Interviewer: A phenylalanine in one of the target's helices is flanked by hydrophobic side chains from both helices of a minibinder. That target is the ECF RNA polymerase sigma factor SigW, from a Verrucomicrobiota bacterium.

The target sequence is MTTKAQEVALDRLLVDRFKQGDESAFNEIVSRYWDRIYSMVNQLLRNSQDAEEVTQDAFIRAHRGLVNFRGEAAFSTWLYQIATNLARNRYWYWWRRKRDHTVSFDQPLNSESDCTLADLIPAEVETPEDATVTREFVNRIADGMEKLGAKHREILILRNVKNLSYEEIAVILNISVGTVKSRIARARENLRELLGEEFQ

The starting binder is SKKLKKILKRFKKQRDRVKKEMMEKIAEIEDEGDDSDDEDDKKKKFKEIRRLKREGNEKLDMLSMIIVVIEIMLEAMQ

How do they fit together?

Designer: The phenylalanine is target F137, met by binder L4 and I7 from helix 1 and I70 from helix 2. Helix 2 also lies along target L120, I141 and M145, with polar contacts nearby. All structures and binding effects here are computed and would need experiments to confirm them.

Interviewer: What happens with R17->K + K59->R in the binder?

Designer: Computed binding stays about level. Position 17 loses its salt bridge to target E124, while R59 lies against target C115 and L120 as the lysine does. That bridge seems dispensable. The starting design remains the parent, the best so far, on which mutations are made.

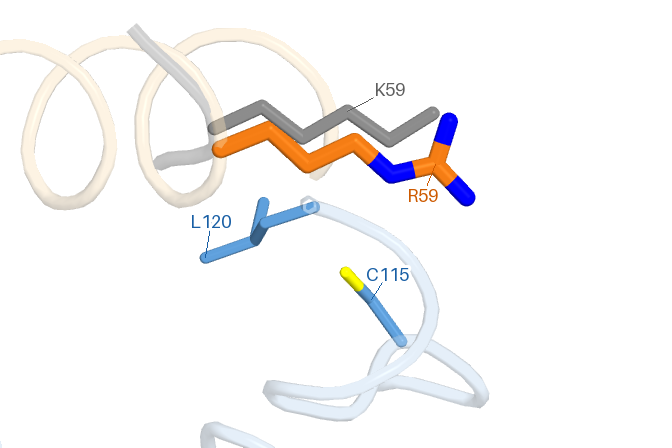
K59->R beside target C115 and L120, with the old side chain gray, the new one orange and target residues blue. These views use one predicted model apiece and draw its polar contacts as dashes; the text follows the consensus of the predictions, so the two can differ.

Interviewer: And K59->S + L63->Y?

Designer: It ranks alongside the parent, which stays. The short serine leaves target C115 and only grazes L120. Y63 keeps the leucine's contact with L120 and adds a hydrogen bond to its backbone. A gain and a loss may cancel, or both may be minor.

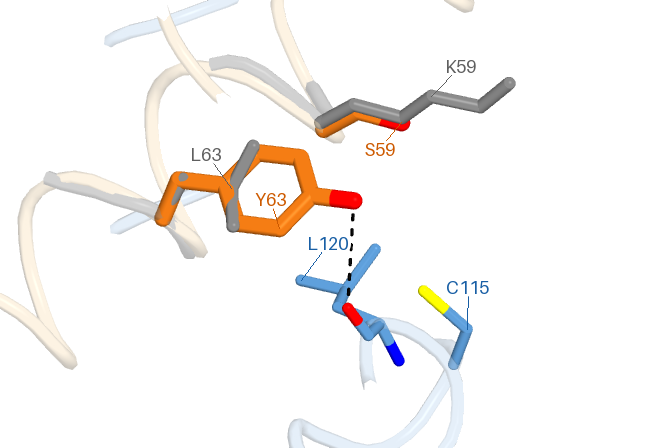
K59->S + L63->Y with target C115 and L120.

Interviewer: How about Q14->M + E55->R + I72->V + E75->R?

Designer: It ranks far lower and is dropped. No reliable binding arrangement emerges, so only the old contacts offer clues. Binder Q14 rests on target P122, E55 sits near D114, I72 lies against R188 and R192, and E75 pairs with R188. Reversing that last charge could create repulsion, but no single mutation can be blamed.

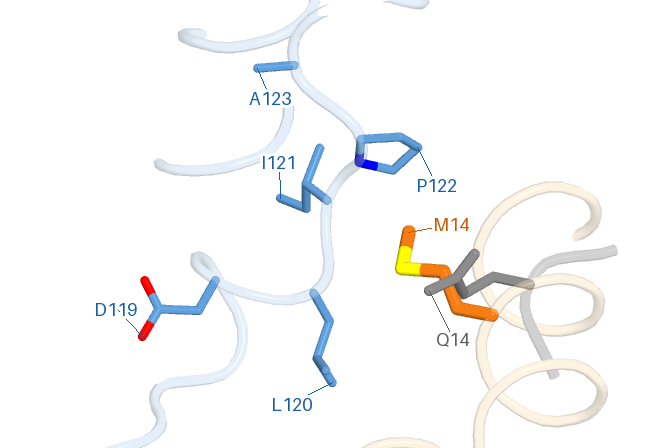
Q14->M near target L120, I121 and P122.

Interviewer: What does K6->I + Q14->L do?

Designer: Predicted binding hardly moves, so neither is kept. Isoleucine gives up the salt bridge to target E126, and L14 touches L120 instead of P122. That bridge on helix 1 also looks expendable.

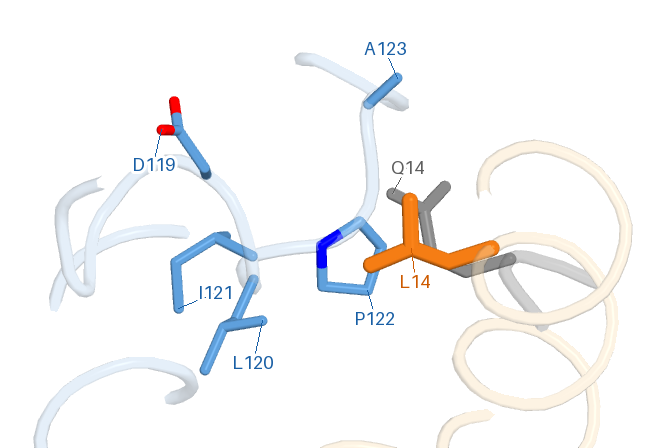
Q14->L near target L120, I121 and P122.

Interviewer: And E21->D + M62->Q?

Designer: This design scores level with the parent and is set aside. Position 21 has no lasting target contact either way. Q62 keeps the methionine's contact with target L120 and loses L109, so this part of helix 2 appears to tolerate a polar side chain.

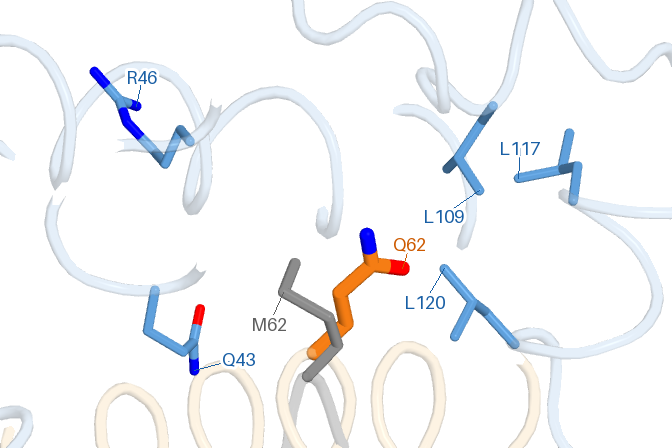
M62->Q among target Q43, R46, L109, L117 and L120.

Interviewer: What about K3->D + F11->W?

Designer: The pair is computed to be neutral, leaving the parent in place. Position 3 loses a faint contact with target V133. W11 keeps P122 and V138 and trades T134 for L120 and I121, while binder K6 and R10 lose their bridges to E126. There seems to be room for a larger ring, without a net benefit here.

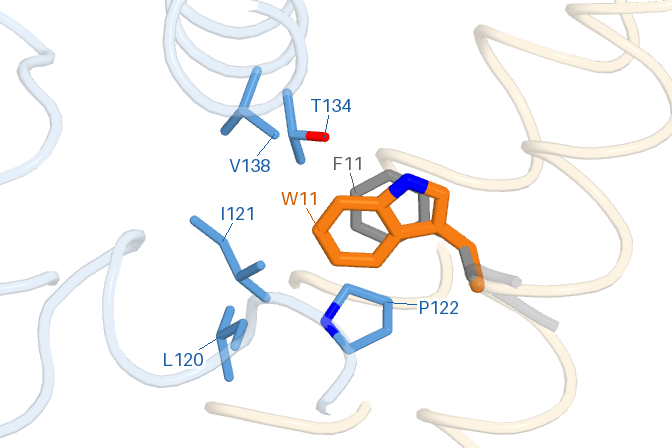
F11->W with target L120, I121, P122, T134 and V138.

Interviewer: How does R17->K + R50->H + E58->R + M73->T fare?

Designer: Computed binding goes down, so it is discarded. H50 gains a hydrogen bond to target D35, but R58 rests on L109 without the glutamate's bonds to N110 and S113. T73 just brushes L195, where methionine covers R192, L195 and G196. Since R17->K appears in an earlier neutral design, the losses at 58 and 73 are likelier causes.

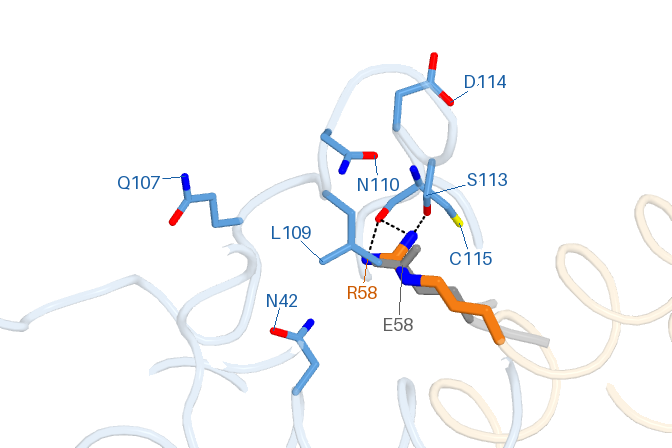
E58->R near target L109, N110 and S113.

Interviewer: And L4->I + R10->H?

Designer: There is no clear change in rank, and the parent stands. Position 4 shifts from target F137 to F199, another aromatic partner. H10 still lies against P122 and E124 but lacks the arginine's backbone hydrogen bond to E124 and salt bridge to E126, suggesting those add little.

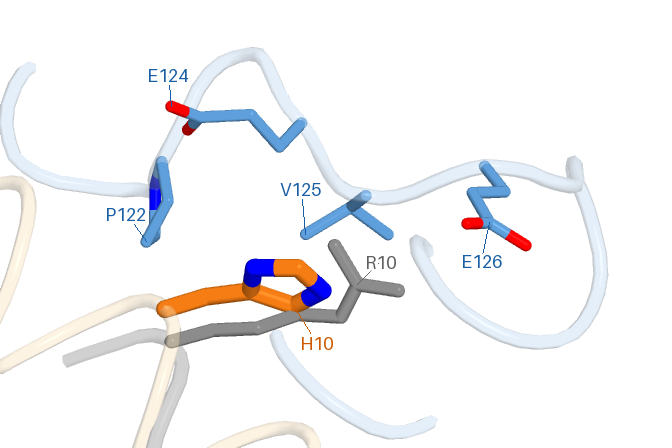
R10->H beside target P122, E124 and E126.

Interviewer: What comes of F11->R + R17->Q + R50->Y + R54->A?

Designer: They are predicted to impair binding severely, and are not kept. The complex is too uncertain to read new contacts from. In the parent, F11 sits against target P122, T134 and V138, a largely nonpolar patch that would plausibly resist a charge. But alanine also removes the side chain resting on target Y38, so the cause is unresolved.

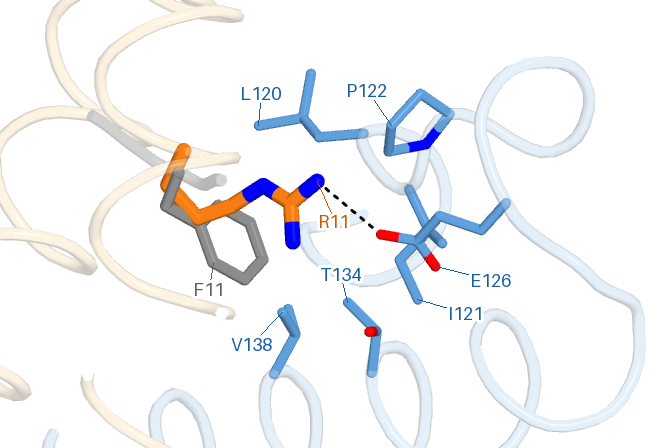
F11->R near target P122, T134 and V138.

Interviewer: What about Q14->W + M62->N?

Designer: This design ranks higher and becomes the parent. Where glutamine touches target P122, the broad tryptophan ring spreads over L120, I121, P122 and T134, and binder R10 and F11 lose contact with P122. N62 trades packing on L109 and L120 for hydrogen bonds to Q43 and R46 and contact with L117. Glutamine at 62 shows no such bonds, so the shorter amide may fit better, though either mutation could supply the gain.

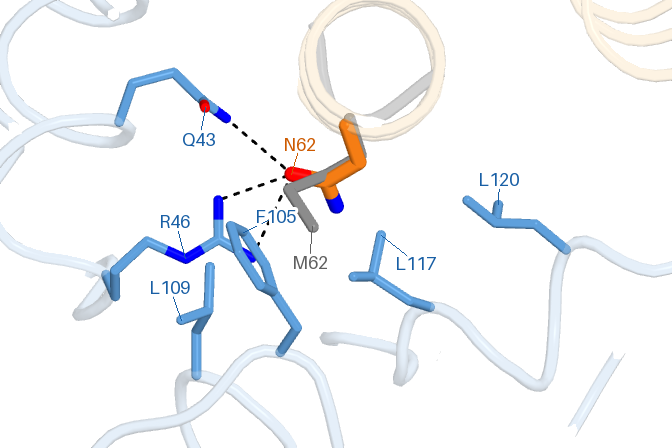
M62->N among target Q43, R46, L109, L117 and L120.

Interviewer: On that parent, what does L63->Y + S64->T do?

Designer: Computed binding goes up, and both are carried forward. Y63 again adds a hydrogen bond to the backbone of target L120 while lying against that residue. Threonine's extra methyl group appears to turn a glancing contact with V161 into real packing. The tyrosine brings no net gain earlier, alongside K59->S on another parent, so I cannot divide the credit.

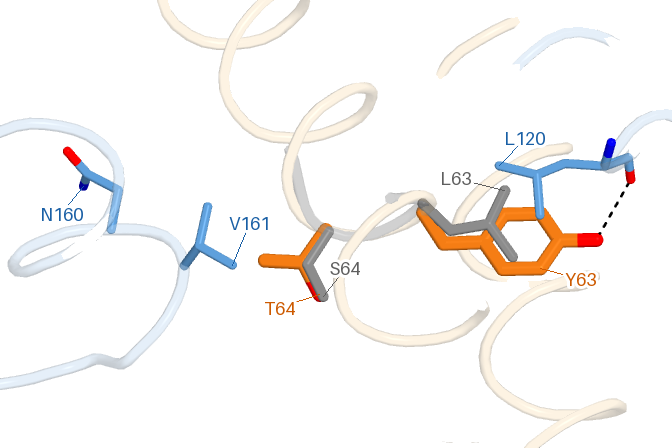
L63->Y + S64->T with target L120, N160 and V161.

Interviewer: And K59->I + D61->N?

Designer: The pair is computed to be unfavorable and is dropped. N61 retains the hydrogen bond to target S39 and contacts with Q43 and V161, but without a charge it loses the salt bridge to K162. Binder N62 also loses its bond to Q43. I59 scarcely reaches L120, but the same is true of serine in an earlier neutral design, which points toward the missing charge at 61.

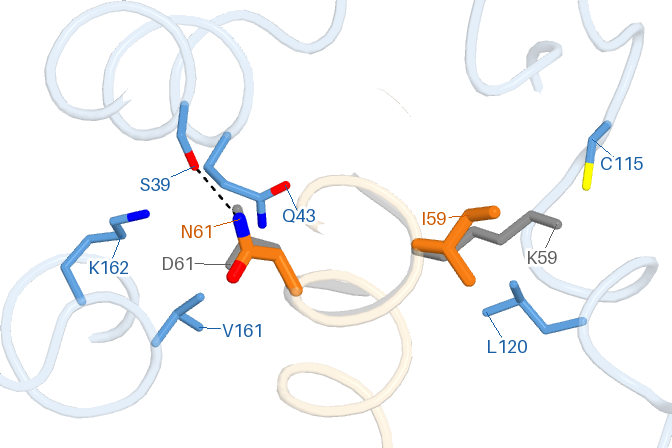
D61->N + K59->I near target S39, Q43, L120 and K162.

Interviewer: How about R10->Y + K59->R?

Designer: It ranks about even, so the parent is retained. Y10 replaces a salt bridge to target E126 with a hydrogen bond, and R59 keeps the contact with L120. Position 10 again seems not to need its charge.

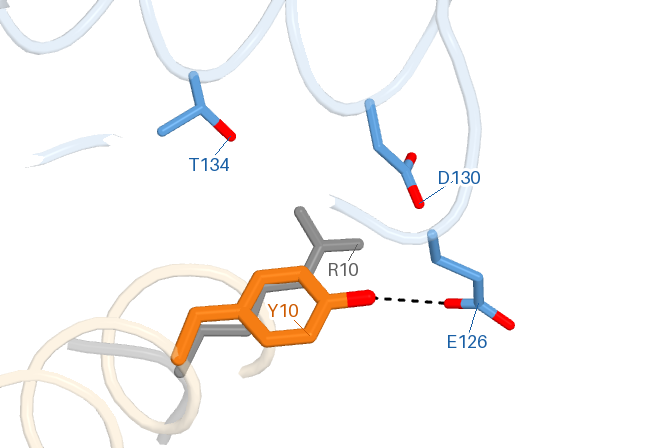
R10->Y beside target E126, D130 and T134.

Interviewer: What happens with L4->T + N62->F?

Designer: It scores below the parent and is left behind. T4 stays on target F137 but swaps packing against F199 for a bond to its backbone. F62 keeps L117 and L120 and reaches V138, yet cannot make the asparagine's hydrogen bond to Q43. Losing that bond or the leucine's nonpolar bulk may outweigh the added packing.

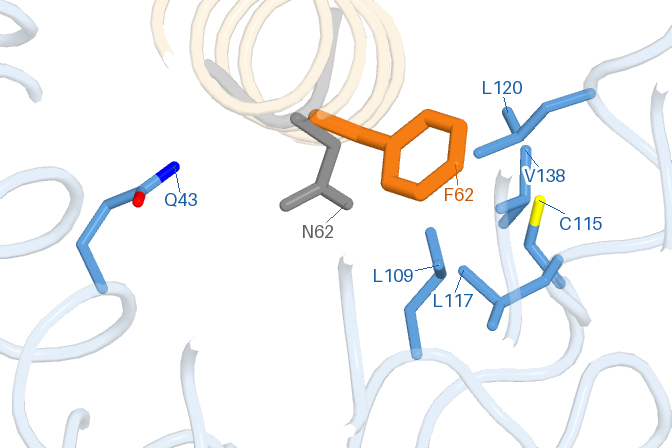
N62->F among target Q43, L117, L120 and V138.

Interviewer: And L4->F + R50->Q + D61->Y + Y63->M?

Designer: Computed binding goes down sharply, and none is kept. F4 adds contact with target E198, and position 50 loses a marginal one with D35. Y61 forfeits the aspartate's salt bridge to K162 and hydrogen bond to S39, while M63 cannot bond to the L120 backbone. Binder N62 loses its bond to Q43 too. Both designs that replace D61 rank lower, which suggests it matters, although neither isolates it.

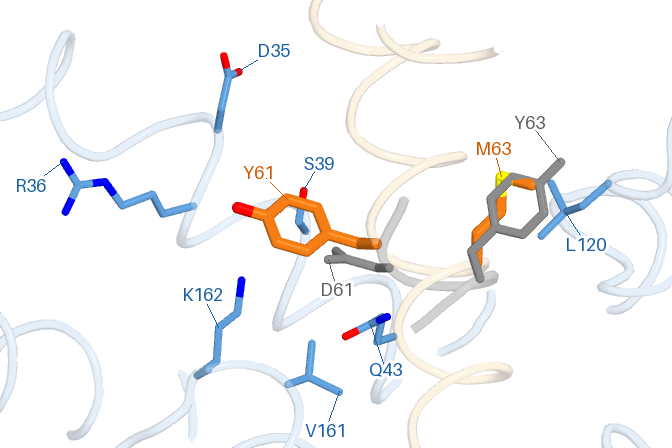
D61->Y + Y63->M near target S39, Q43, L120 and K162.

Interviewer: What does K3->F + I7->K + V68->S + A76->G give?

Designer: The set is predicted to improve binding, making this the new parent. F3 lies against target V133 and F137, where lysine only skims V133. K7 keeps the isoleucine's contact with F137, presumably through its carbon chain, and adds a hydrogen bond to T134. On helix 2, S68 stays against N160 and bonds to its backbone, which valine's side chain cannot do. G76 gives up most contact with R192. The added ring and bonds plausibly outweigh that loss, but their shares are unknown.

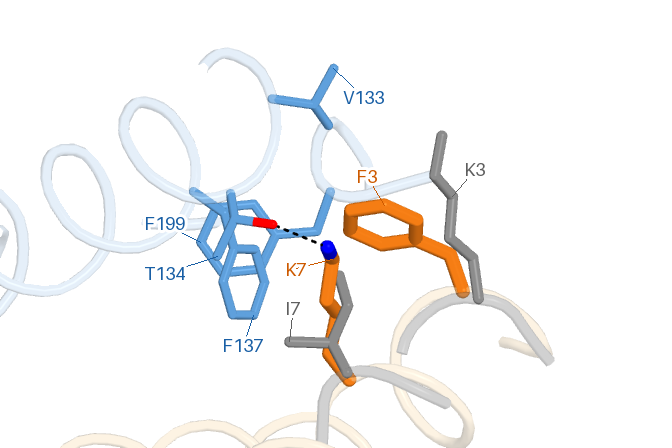
K3->F + I7->K with target V133, T134, F137 and F199.

Interviewer: And I49->L + M65->L?

Designer: Predicted binding is essentially unchanged, so the parent stays. Position 49 makes no consistent target contact before or after. L65 keeps the methionine's contacts with target L117 and V161 and adds M145, so either nonpolar side chain seems adequate.

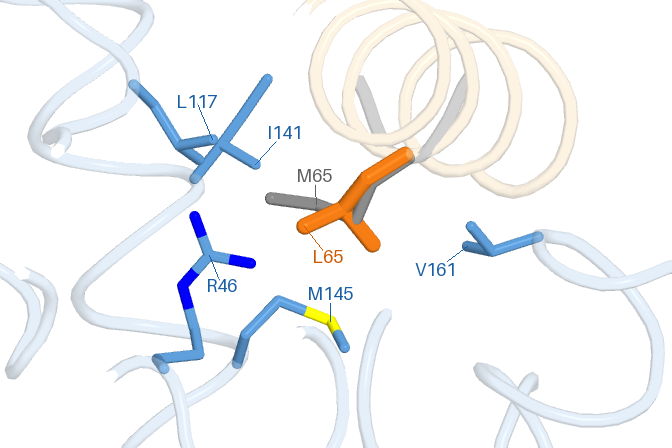
M65->L among target L117, M145 and V161.

Interviewer: Which design is best overall?

Designer: The one carrying K3->F + I7->K + Q14->W + M62->N + L63->Y + S64->T + V68->S + A76->G. It ranks far higher than the start, with a confidently predicted interface.

Its sequence is SKFLKKKLKRFKKWRDRVKKEMMEKIAEIEDEGDDSDDEDDKKKKFKEIRRLKREGNEKLDNYTMIISVIEIMLEGMQ

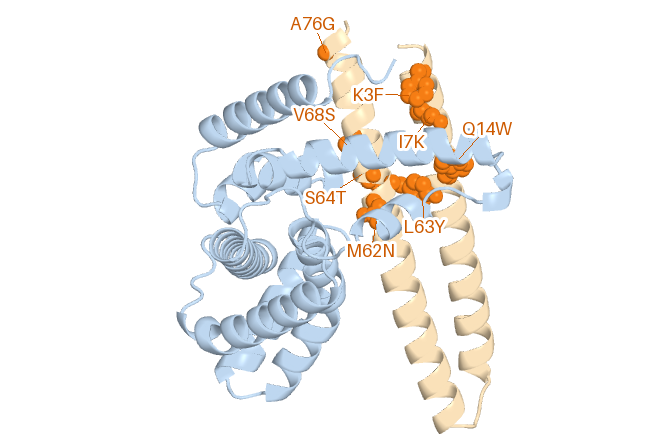
The final complex, with the target pale blue, the binder pale orange and side chains that differ from the start as orange spheres.

Interviewer: So what does this target want from a binder?

Designer: The predictions favor broad nonpolar packing with well-placed polar partners, though the evidence comes from grouped mutations. On helix 1, that means aromatic or hydrophobic side chains at 3, 4 and 11 around target F137, lysine at 7 reaching T134, and tryptophan at 14 over P122. On helix 2, nonpolar residues at 65, 66, 69, 70, 72 and 73 cover the surface running from target L117 through F137, V138 and M145 to L195.

The favored polar partners are aspartate at 61 for target S39 and K162, asparagine at 62 for Q43 and R46, and tyrosine at 63 and serine at 68 for the backbones of L120 and N160, with threonine at 64 resting on V161. Salt bridges from 6, 10 and 17 appear optional. The lower-ranked designs argue against removing the charge at 61, putting a bulky ring at 62, shortening 73, or placing arginine at 11, 58 or 75.